# Fitting a nanobody to a Pasteurella DUF3284 protein

A tyrosine stands on the last helix of the target, a DUF3284 domain-containing protein from Pasteurella. Beside it, the starting nanobody meets hydrophobic side chains on helices and strands, bordered by charged ones.

Target sequence: MQADYYLSVSPQQLHHFLIQNFCKEMGVQAVTSGQEFTQKIGKKEQQSYRVIVKNCQQYDRFTLEYHTNLGINIVDYHITPQQNGVNVHYSEEYHTDKFLYKTNYWLVGSLWQWFFLRKKRRLFKQIEQYILQEQK

Starting nanobody: QVQLVESGGGLVQAGGTLKLSCAASGSISDFLGMAWYRQAPGKQRELVASITSAGSTNYADSVKGRFTISKDNAENTLYLRMNSLKPEDTAVYYCKADRFSPLPEREYWGQGTQVTVSS

Folding the sequences together gives this model.
Amino acid sequence: MQADYYLSVSPQQLHHFLIQNFCKEMGVQAVTSGQEFTQKIGKKEQQSYRVIVKNCQQYDRFTLEYHTNLGINIVDYHITPQQNGVNVHYSEEYHTDKFLYKTNYWLVGSLWQWFFLRKKRRLFKQIEQYILQEQK
Amino acid sequence: QVQLVESGGGLVQAGGTLKLSCAASGSISDFLGMAWYRQAPGKQRELVASITSAGSTNYADSVKGRFTISKDNAENTLYLRMNSLKPEDTAVYYCKADRFSPLPEREYWGQGTQVTVSS
């Protein structure tokens, strides 16, 4: 599943926002490609996930791979400069052998993809507003 | 992990006023946005009001002019002031907060507070 979103922020601002929020969640100050983390899922009973930073290229890309007992999720943010802003190419892949947990994305009928992508569009608009407000 | 706890619900006569509070266990200045939802018996949960980190507000048409959403970053509390209450406002009211994570989505919900408006 993938889509493109435009934000009226700099590549540096968006990339910093992604990294800062990841670091805050992992409890570290910085991250580089190849680092691995183990965290607990707060919504689920005593379950953990392993996170691998597959790619962390300054102002360009941030790729994460999540391993849970339910499957593997790969999330990619590819940032491309645009006039007066950036384009984010967002992609997400989910792999599981458990049918019940094949993800919200096993419903890859156009209706469920449309809802998910529309929700992601709203999220990126909220991120844009947050970044612009923090500039003050 | 953020916890949200609603309070201020209760029984009130039509035309009355209530003020709902939602206390957060962490700093609400870190959220992208917060909102109030409600769910009446046999109905789907619906958005009542929302507020962004920048303070922009949005309201459902059914509550515009009667309800006011606000937040206090120093007290880490979201508010909903409800005036001119009607029986159709009877519902469980839920507080919601959104924190961004590049990990799987982080949405936080309170347990809800009951509002009952008698005719």

Numbering runs sequentially along each chain and follows no antibody scheme. However believable, the structures and binding effects here are computed, and none is measured. Each mutant is built from and compared with the incumbent, the leading design at that point. Edits are always in the nanobody.

## Mutant 1

Q: What does editing Pro104 to Phe in CDR3 do?

A: The predicted effect is positive, and Phe104 is carried forward. Proline rests against the target's Tyr66, whereas phenylalanine lies against its Tyr49, a strand residue that plausibly suits an aromatic partner. The gain comes although the binder's Glu107 loses its salt bridge to the target's Lys119.

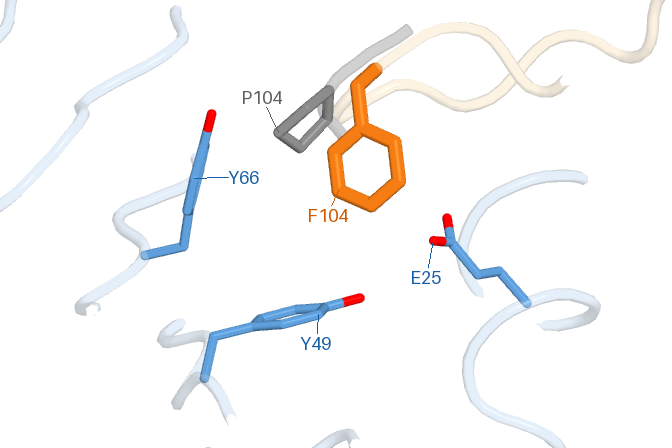
Pro104 to Phe near Glu25, Tyr49 and Tyr66, with the old side chain gray, the new one orange and target residues blue. Each close-up shows one of several predicted models, with close polar atoms joined by dashes; the text follows the consensus of the predictions, so the two can differ.

## Mutant 2

Q: How does Ser56 to Val in CDR2 fare?

A: It scores level with the incumbent and is dropped. Neither side chain touches the target consistently, and a new salt bridge from the binder's Glu105 to the target's Lys119 brings no evident benefit.

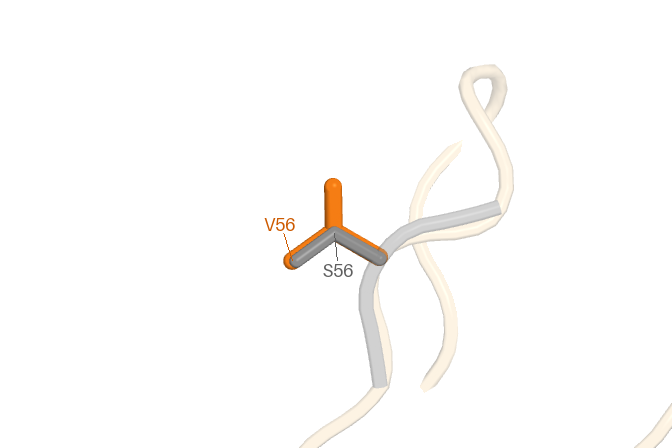
Ser56 to Val, with no target residue near enough to draw.

## Mutant 3

Q: What about Phe31 to Ile in CDR1?

A: This mutant comes out behind in the prediction. Phenylalanine only grazes the target's Tyr130, and isoleucine makes no lasting contact. The binder's Leu32 and Pro102 also lose the target's Ile127 and Leu18, respectively, so the ring may support the loops indirectly.

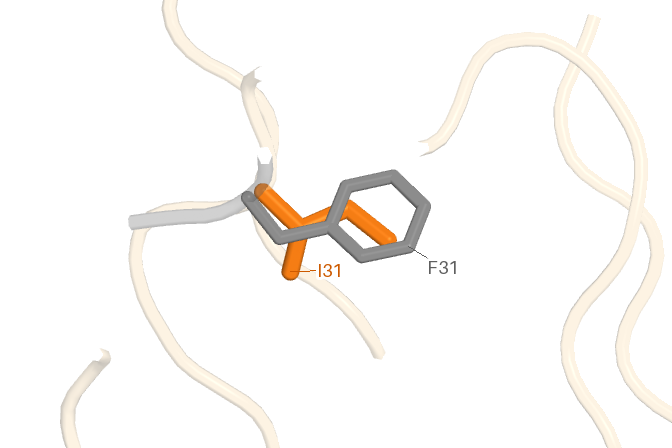
Phe31 to Ile, with no target residue within drawing range.

## Mutant 4

Q: What follows from Asp30 to Arg with Gly33 to Arg, both in CDR1?

A: The pair is computed to be unfavorable. Arg30 leans on the target's Glu25 in place of aspartate's salt bridge to Lys24, and Arg33 skims Gln129 and Gln133, where glycine had no stable contact. The binder shifts, and its Leu32 leaves the target's Gln126 and Ile127. Either edit could be responsible.

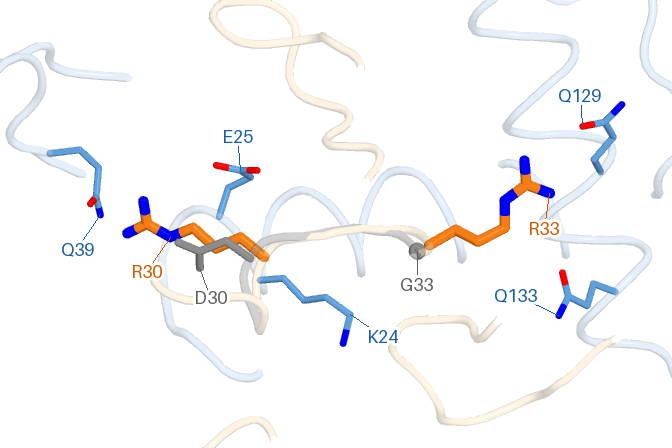
Asp30 to Arg and Gly33 to Arg near target Lys24, Glu25, Gln129 and Gln133, with the old binder overlaid on the new pose.

## Mutant 5

Q: What comes of Leu32 to Tyr in CDR1 with Ala54 to Ser in CDR2?

A: The mutant scores above the incumbent and replaces it. Tyr32 keeps leucine's contacts with the target's Ile127 and Tyr130, adds Phe17, and now hydrogen-bonds to Gln126. Ser54 hydrogen-bonds to the target's Glu134, where alanine merely brushed Gln129 and Gln133.

The pose moves, bringing the binder's Ser50 into hydrogen bonding with the target's Gln133 and breaking Asp30's salt bridge. Neither edit can take the credit alone.

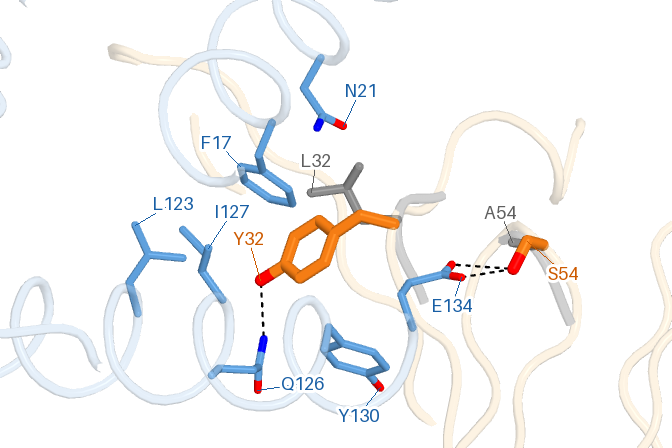
Leu32 to Tyr and Ala54 to Ser near target Phe17, Gln126, Ile127, Tyr130 and Glu134, with the old binder overlaid on the new pose.

## Mutant 6

Q: How does Gly33 to Arg fare alone?

A: The predicted effect is strongly negative. Glycine sits lightly against the target's Tyr130, while arginine hardly reaches Gln126. The binder moves, and its Tyr32 loses the target's Phe17 and the bond to Gln126. There is probably too little room for a long side chain.

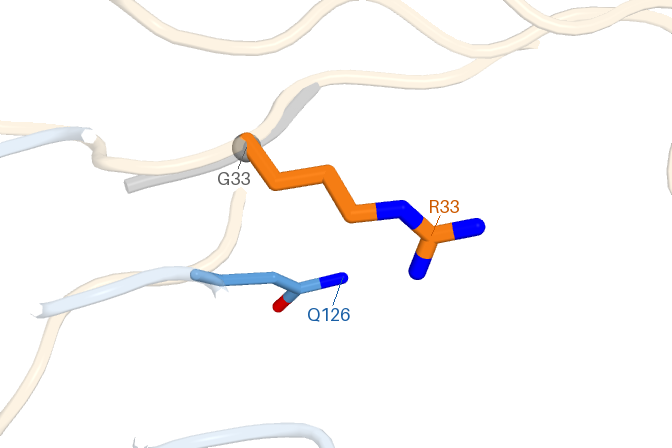
Gly33 to Arg near target Gln126, with the old binder overlaid on the new pose.

## Mutant 7

Q: What does Ser56 to Val do in the present incumbent?

A: It comes out ahead in the prediction and is kept. Since the shift in mutant 5, position 56 lies against the target's Gln133 and hydrogen-bonds to it through the backbone. Valine preserves both and also touches Glu134. An edit that was neutral earlier probably helps now because it has a surface to cover.

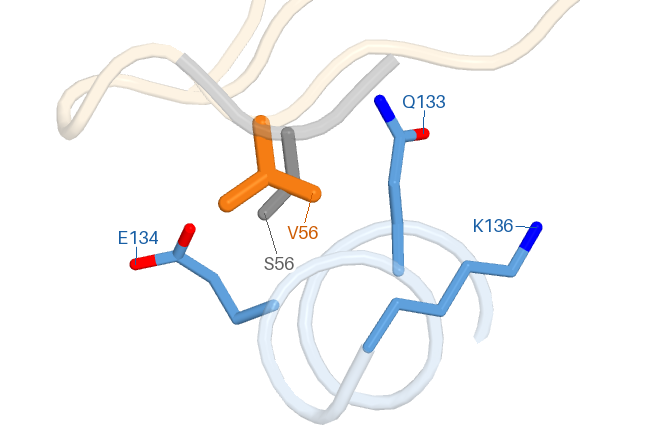
Ser56 to Val near target Gln133, Glu134 and Lys136.

## Mutant 8

Q: What happens with Tyr32 to Trp plus Gly33 to Tyr?

A: Together they score far below the incumbent. Tryptophan retains the hydrophobic contacts but lacks the hydrogen bond to the target's Gln126, which Tyr33 only grazes. The binder's Met34 and Ser50 lose their hold on the target's Tyr130. Crowding is plausible, though the edits cannot be separated.

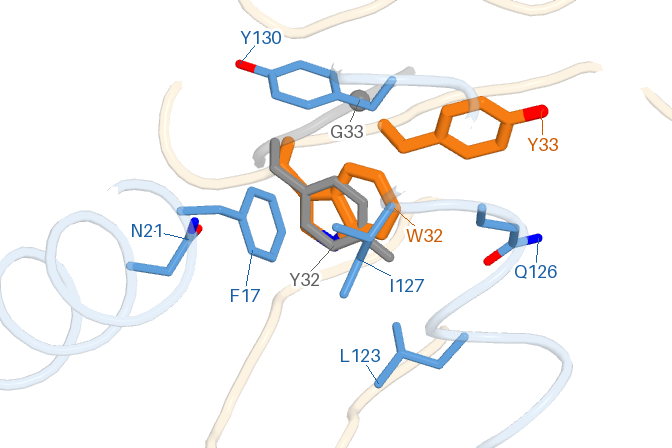
Tyr32 to Trp and Gly33 to Tyr near target Phe17, Gln126, Ile127 and Tyr130.

## Mutant 9

Q: And Gly33 to Arg with Val56 in place?

A: It is computed to be highly unfavorable. Arginine again makes only glancing contact with the target's Gln126, and the binder shifts, pulling its Tyr32 away from the target's Phe17, Gln126 and Ile127. This strengthens the inference that position 33 needs to stay small.

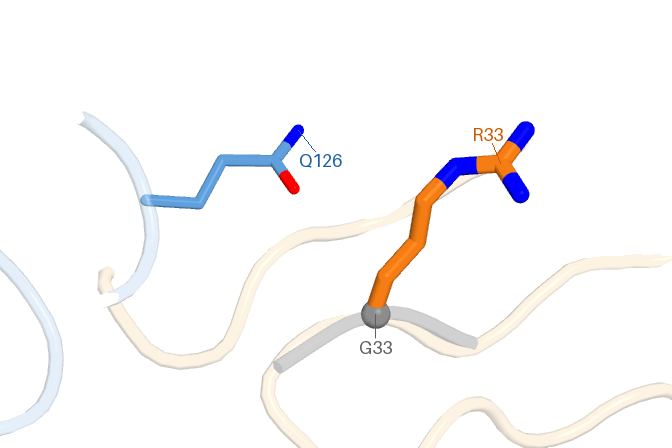
Gly33 to Arg beside target Gln126, with the old binder overlaid on the new pose.

## Mutant 10

Q: What is the effect of Tyr32 to Asp?

A: The mutant falls far behind in the prediction. Aspartate still touches the target's Phe17 and gains a hydrogen bond to Asn21 and a salt bridge to Lys24, but abandons Gln126, Ile127 and Tyr130. The new polar links apparently cannot replace a ring in this largely hydrophobic spot.

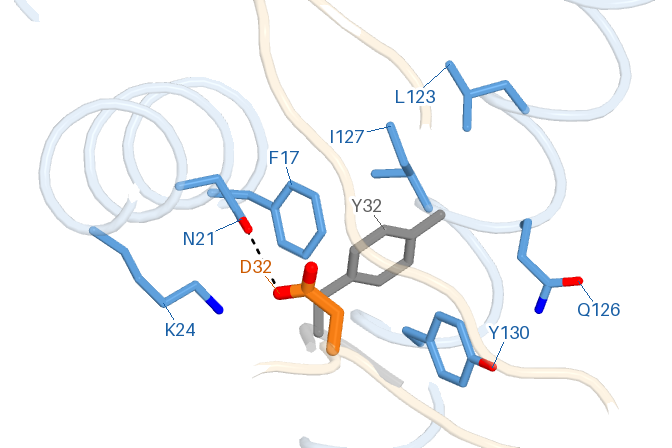
Tyr32 to Asp near target Phe17, Asn21, Lys24, Gln126, Ile127 and Tyr130.

## Mutant 11

Q: How does Thr57 to Ser in CDR2 compare?

A: The predicted effect is neutral, so threonine stays. Both residues just skim the target's Gln133, suggesting that the methyl group does little here.

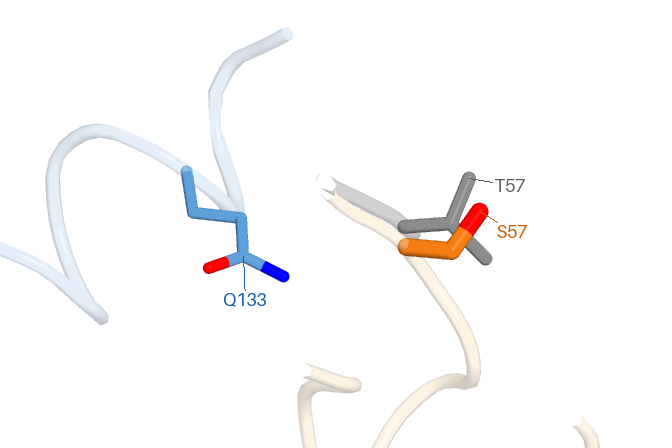
Thr57 to Ser near target Gln133.

## Mutant 12

Q: Where does Tyr32 to Phe land?

A: It scores below the incumbent. Phenylalanine keeps the ring's contacts and adds the target's Leu123, but cannot hydrogen-bond to Gln126. Since only the hydroxyl is removed, that bond likely contributes to tyrosine's advantage.

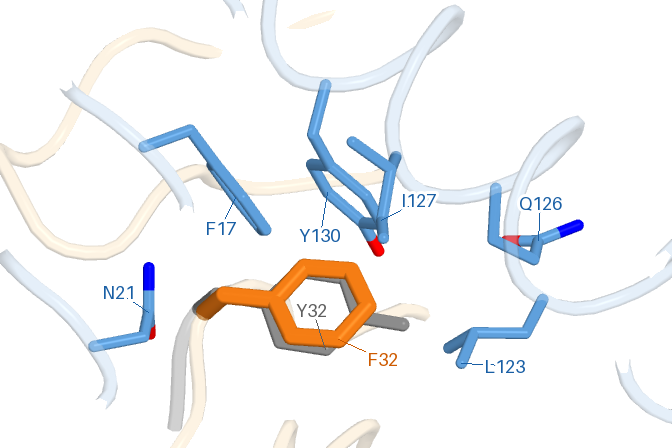
Tyr32 to Phe near target Phe17, Leu123, Gln126, Ile127 and Tyr130.

## Mutant 13

Q: What does Asp98 to Asn in CDR3 do?

A: The edit is computed to be unfavorable. Aspartate hydrogen-bonds to the target's Gln126, whereas asparagine only brushes that area. The binder's Tyr32 also loses its bond to Gln126, and Ser50 and Val56 lose their backbone bonds to the target's Gln133. The carboxylate may steady a wider network.

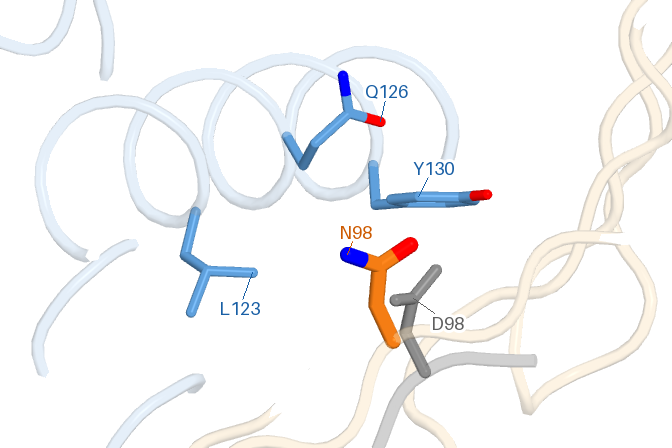
Asp98 to Asn near target Leu123, Gln126 and Tyr130.

## Mutant 14

Q: What about Asp30 to Arg with Glu105 to Pro in CDR3?

A: The pair comes out about even in the prediction and is not kept. Position 30 is marginal with either residue. Proline keeps glutamate's contact with the target's Leu123 but gives up the salt bridge to Lys120. That bridge may be dispensable, unless the edits offset each other.

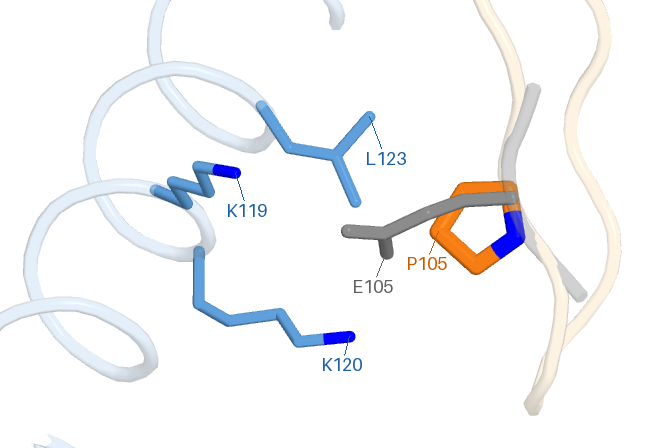
Glu105 to Pro near target Lys119, Lys120 and Leu123.

## Mutant 15

Q: How do Gly33 to Asp and Glu105 to Arg fare together?

A: They score far below the incumbent. The model finds no reliable placement, so new contacts cannot be read. Aspartate may crowd position 33, or arginine may be repelled by the target's Lys120, glutamate's former partner.

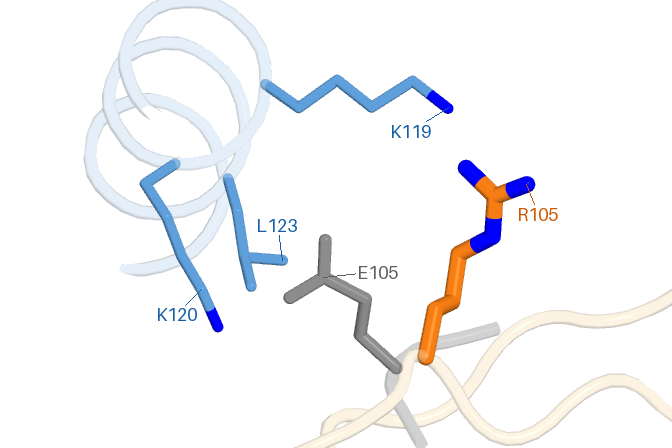
Glu105 to Arg near target Lys119, Lys120 and Leu123.

## Mutant 16

Q: What results from Ser54 to Asn?

A: The predicted effect is sharply negative. Serine's hydrogen bond to the target's Glu134 gives way to faint contact with Gln129 and Gln133. The pose shifts, and the binder's Tyr32 and Met34 lose their bonds to the target's Gln126 and Tyr130, respectively. A short hydroxyl side chain seems to fit better than an amide.

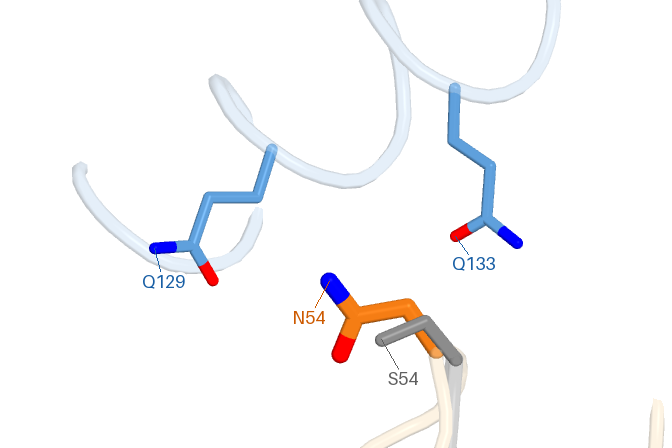
Ser54 to Asn near target Gln129 and Gln133, with the old binder overlaid on the new pose.

## Mutant 17

Q: What of Ser54 to Tyr with Leu103 to Thr in CDR3?

A: This mutant comes out far behind in the prediction, and its pose is too uncertain to interpret. The edits remove both the serine that bonds to the target's Glu134 and the leucine nestled against its Tyr66, Asn73 and Val75. Either loss could matter.

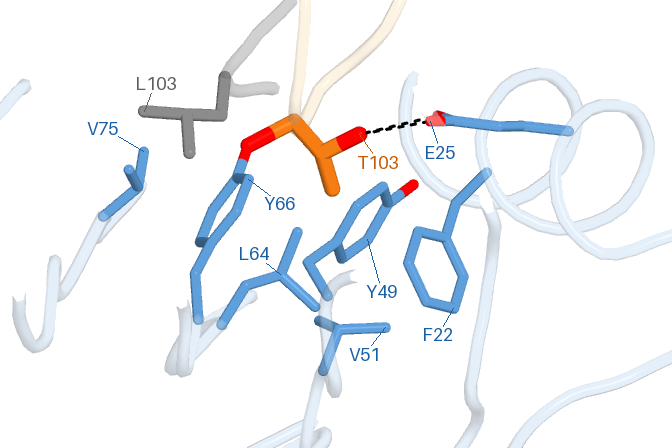
Leu103 to Thr near target Phe22, Tyr49, Val51, Leu64, Tyr66 and Val75.

## Mutant 18

Q: How does Asn58 to Met in CDR2 compare?

A: It scores about the same, and asparagine stays. Methionine keeps the contact with the target's Gln133 but drops the hydrogen bond to Lys136, which therefore seems to add little.

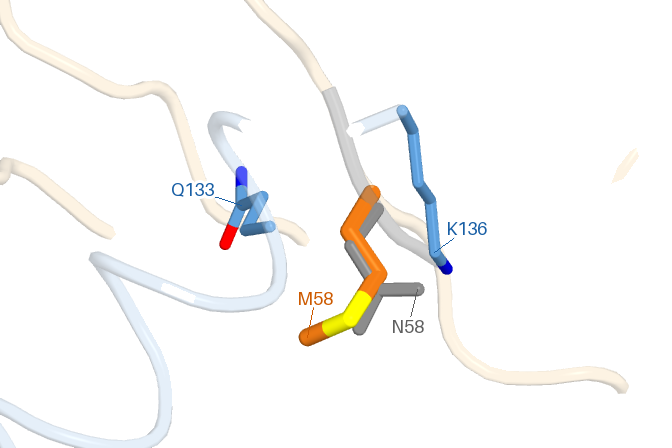
Asn58 to Met near target Gln133 and Lys136.

## What this target wants

The best design is mutant 7, carrying Tyr32, Ser54, Val56 and Phe104. It scores far above the start, with a confidently modelled interface.

Final nanobody: QVQLVESGGGLVQAGGTLKLSCAASGSISDFYGMAWYRQAPGKQRELVASITSSGVTNYADSVKGRFTISKDNAENTLYLRMNSLKPEDTAVYYCKADRFSPLFEREYWGQGTQVTVSS

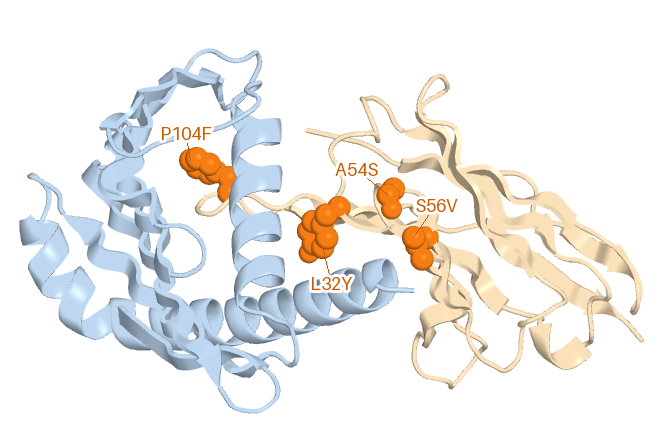
The final complex, target pale blue and binder pale orange, with side chains that differ from the start as orange spheres.

Along the target's last helix, the predictions favor close fit combined with hydrogen bonds. The binder's position 32 does best with tyrosine, whose ring meets the target's Phe17, Ile127 and Tyr130 while it bonds to Gln126. The binder's Asp98 also bonds to that glutamine. Against the target's Gln133 and Glu134, compact CDR2 residues are favored: serine at 54 and valine at 56.

CDR3 supplies a hydrophobic run. Phe100 meets the target's Phe17, Leu18 and Leu123, and Pro102 its Phe22, Leu64 and Tyr77, though neither binder position is varied here. Leu103 and the favored Phe104 cover the strands around the target's Tyr49 and Tyr66.

The predictions argue against replacing the binder's Gly33 with anything bulky, removing the ring or hydroxyl at 32, enlarging Ser54, neutralizing Asp98 or trading Phe31 for isoleucine. Positions 57 and 58 look more tolerant, and extra salt bridges at the rim do not appear to make up for a disturbed core.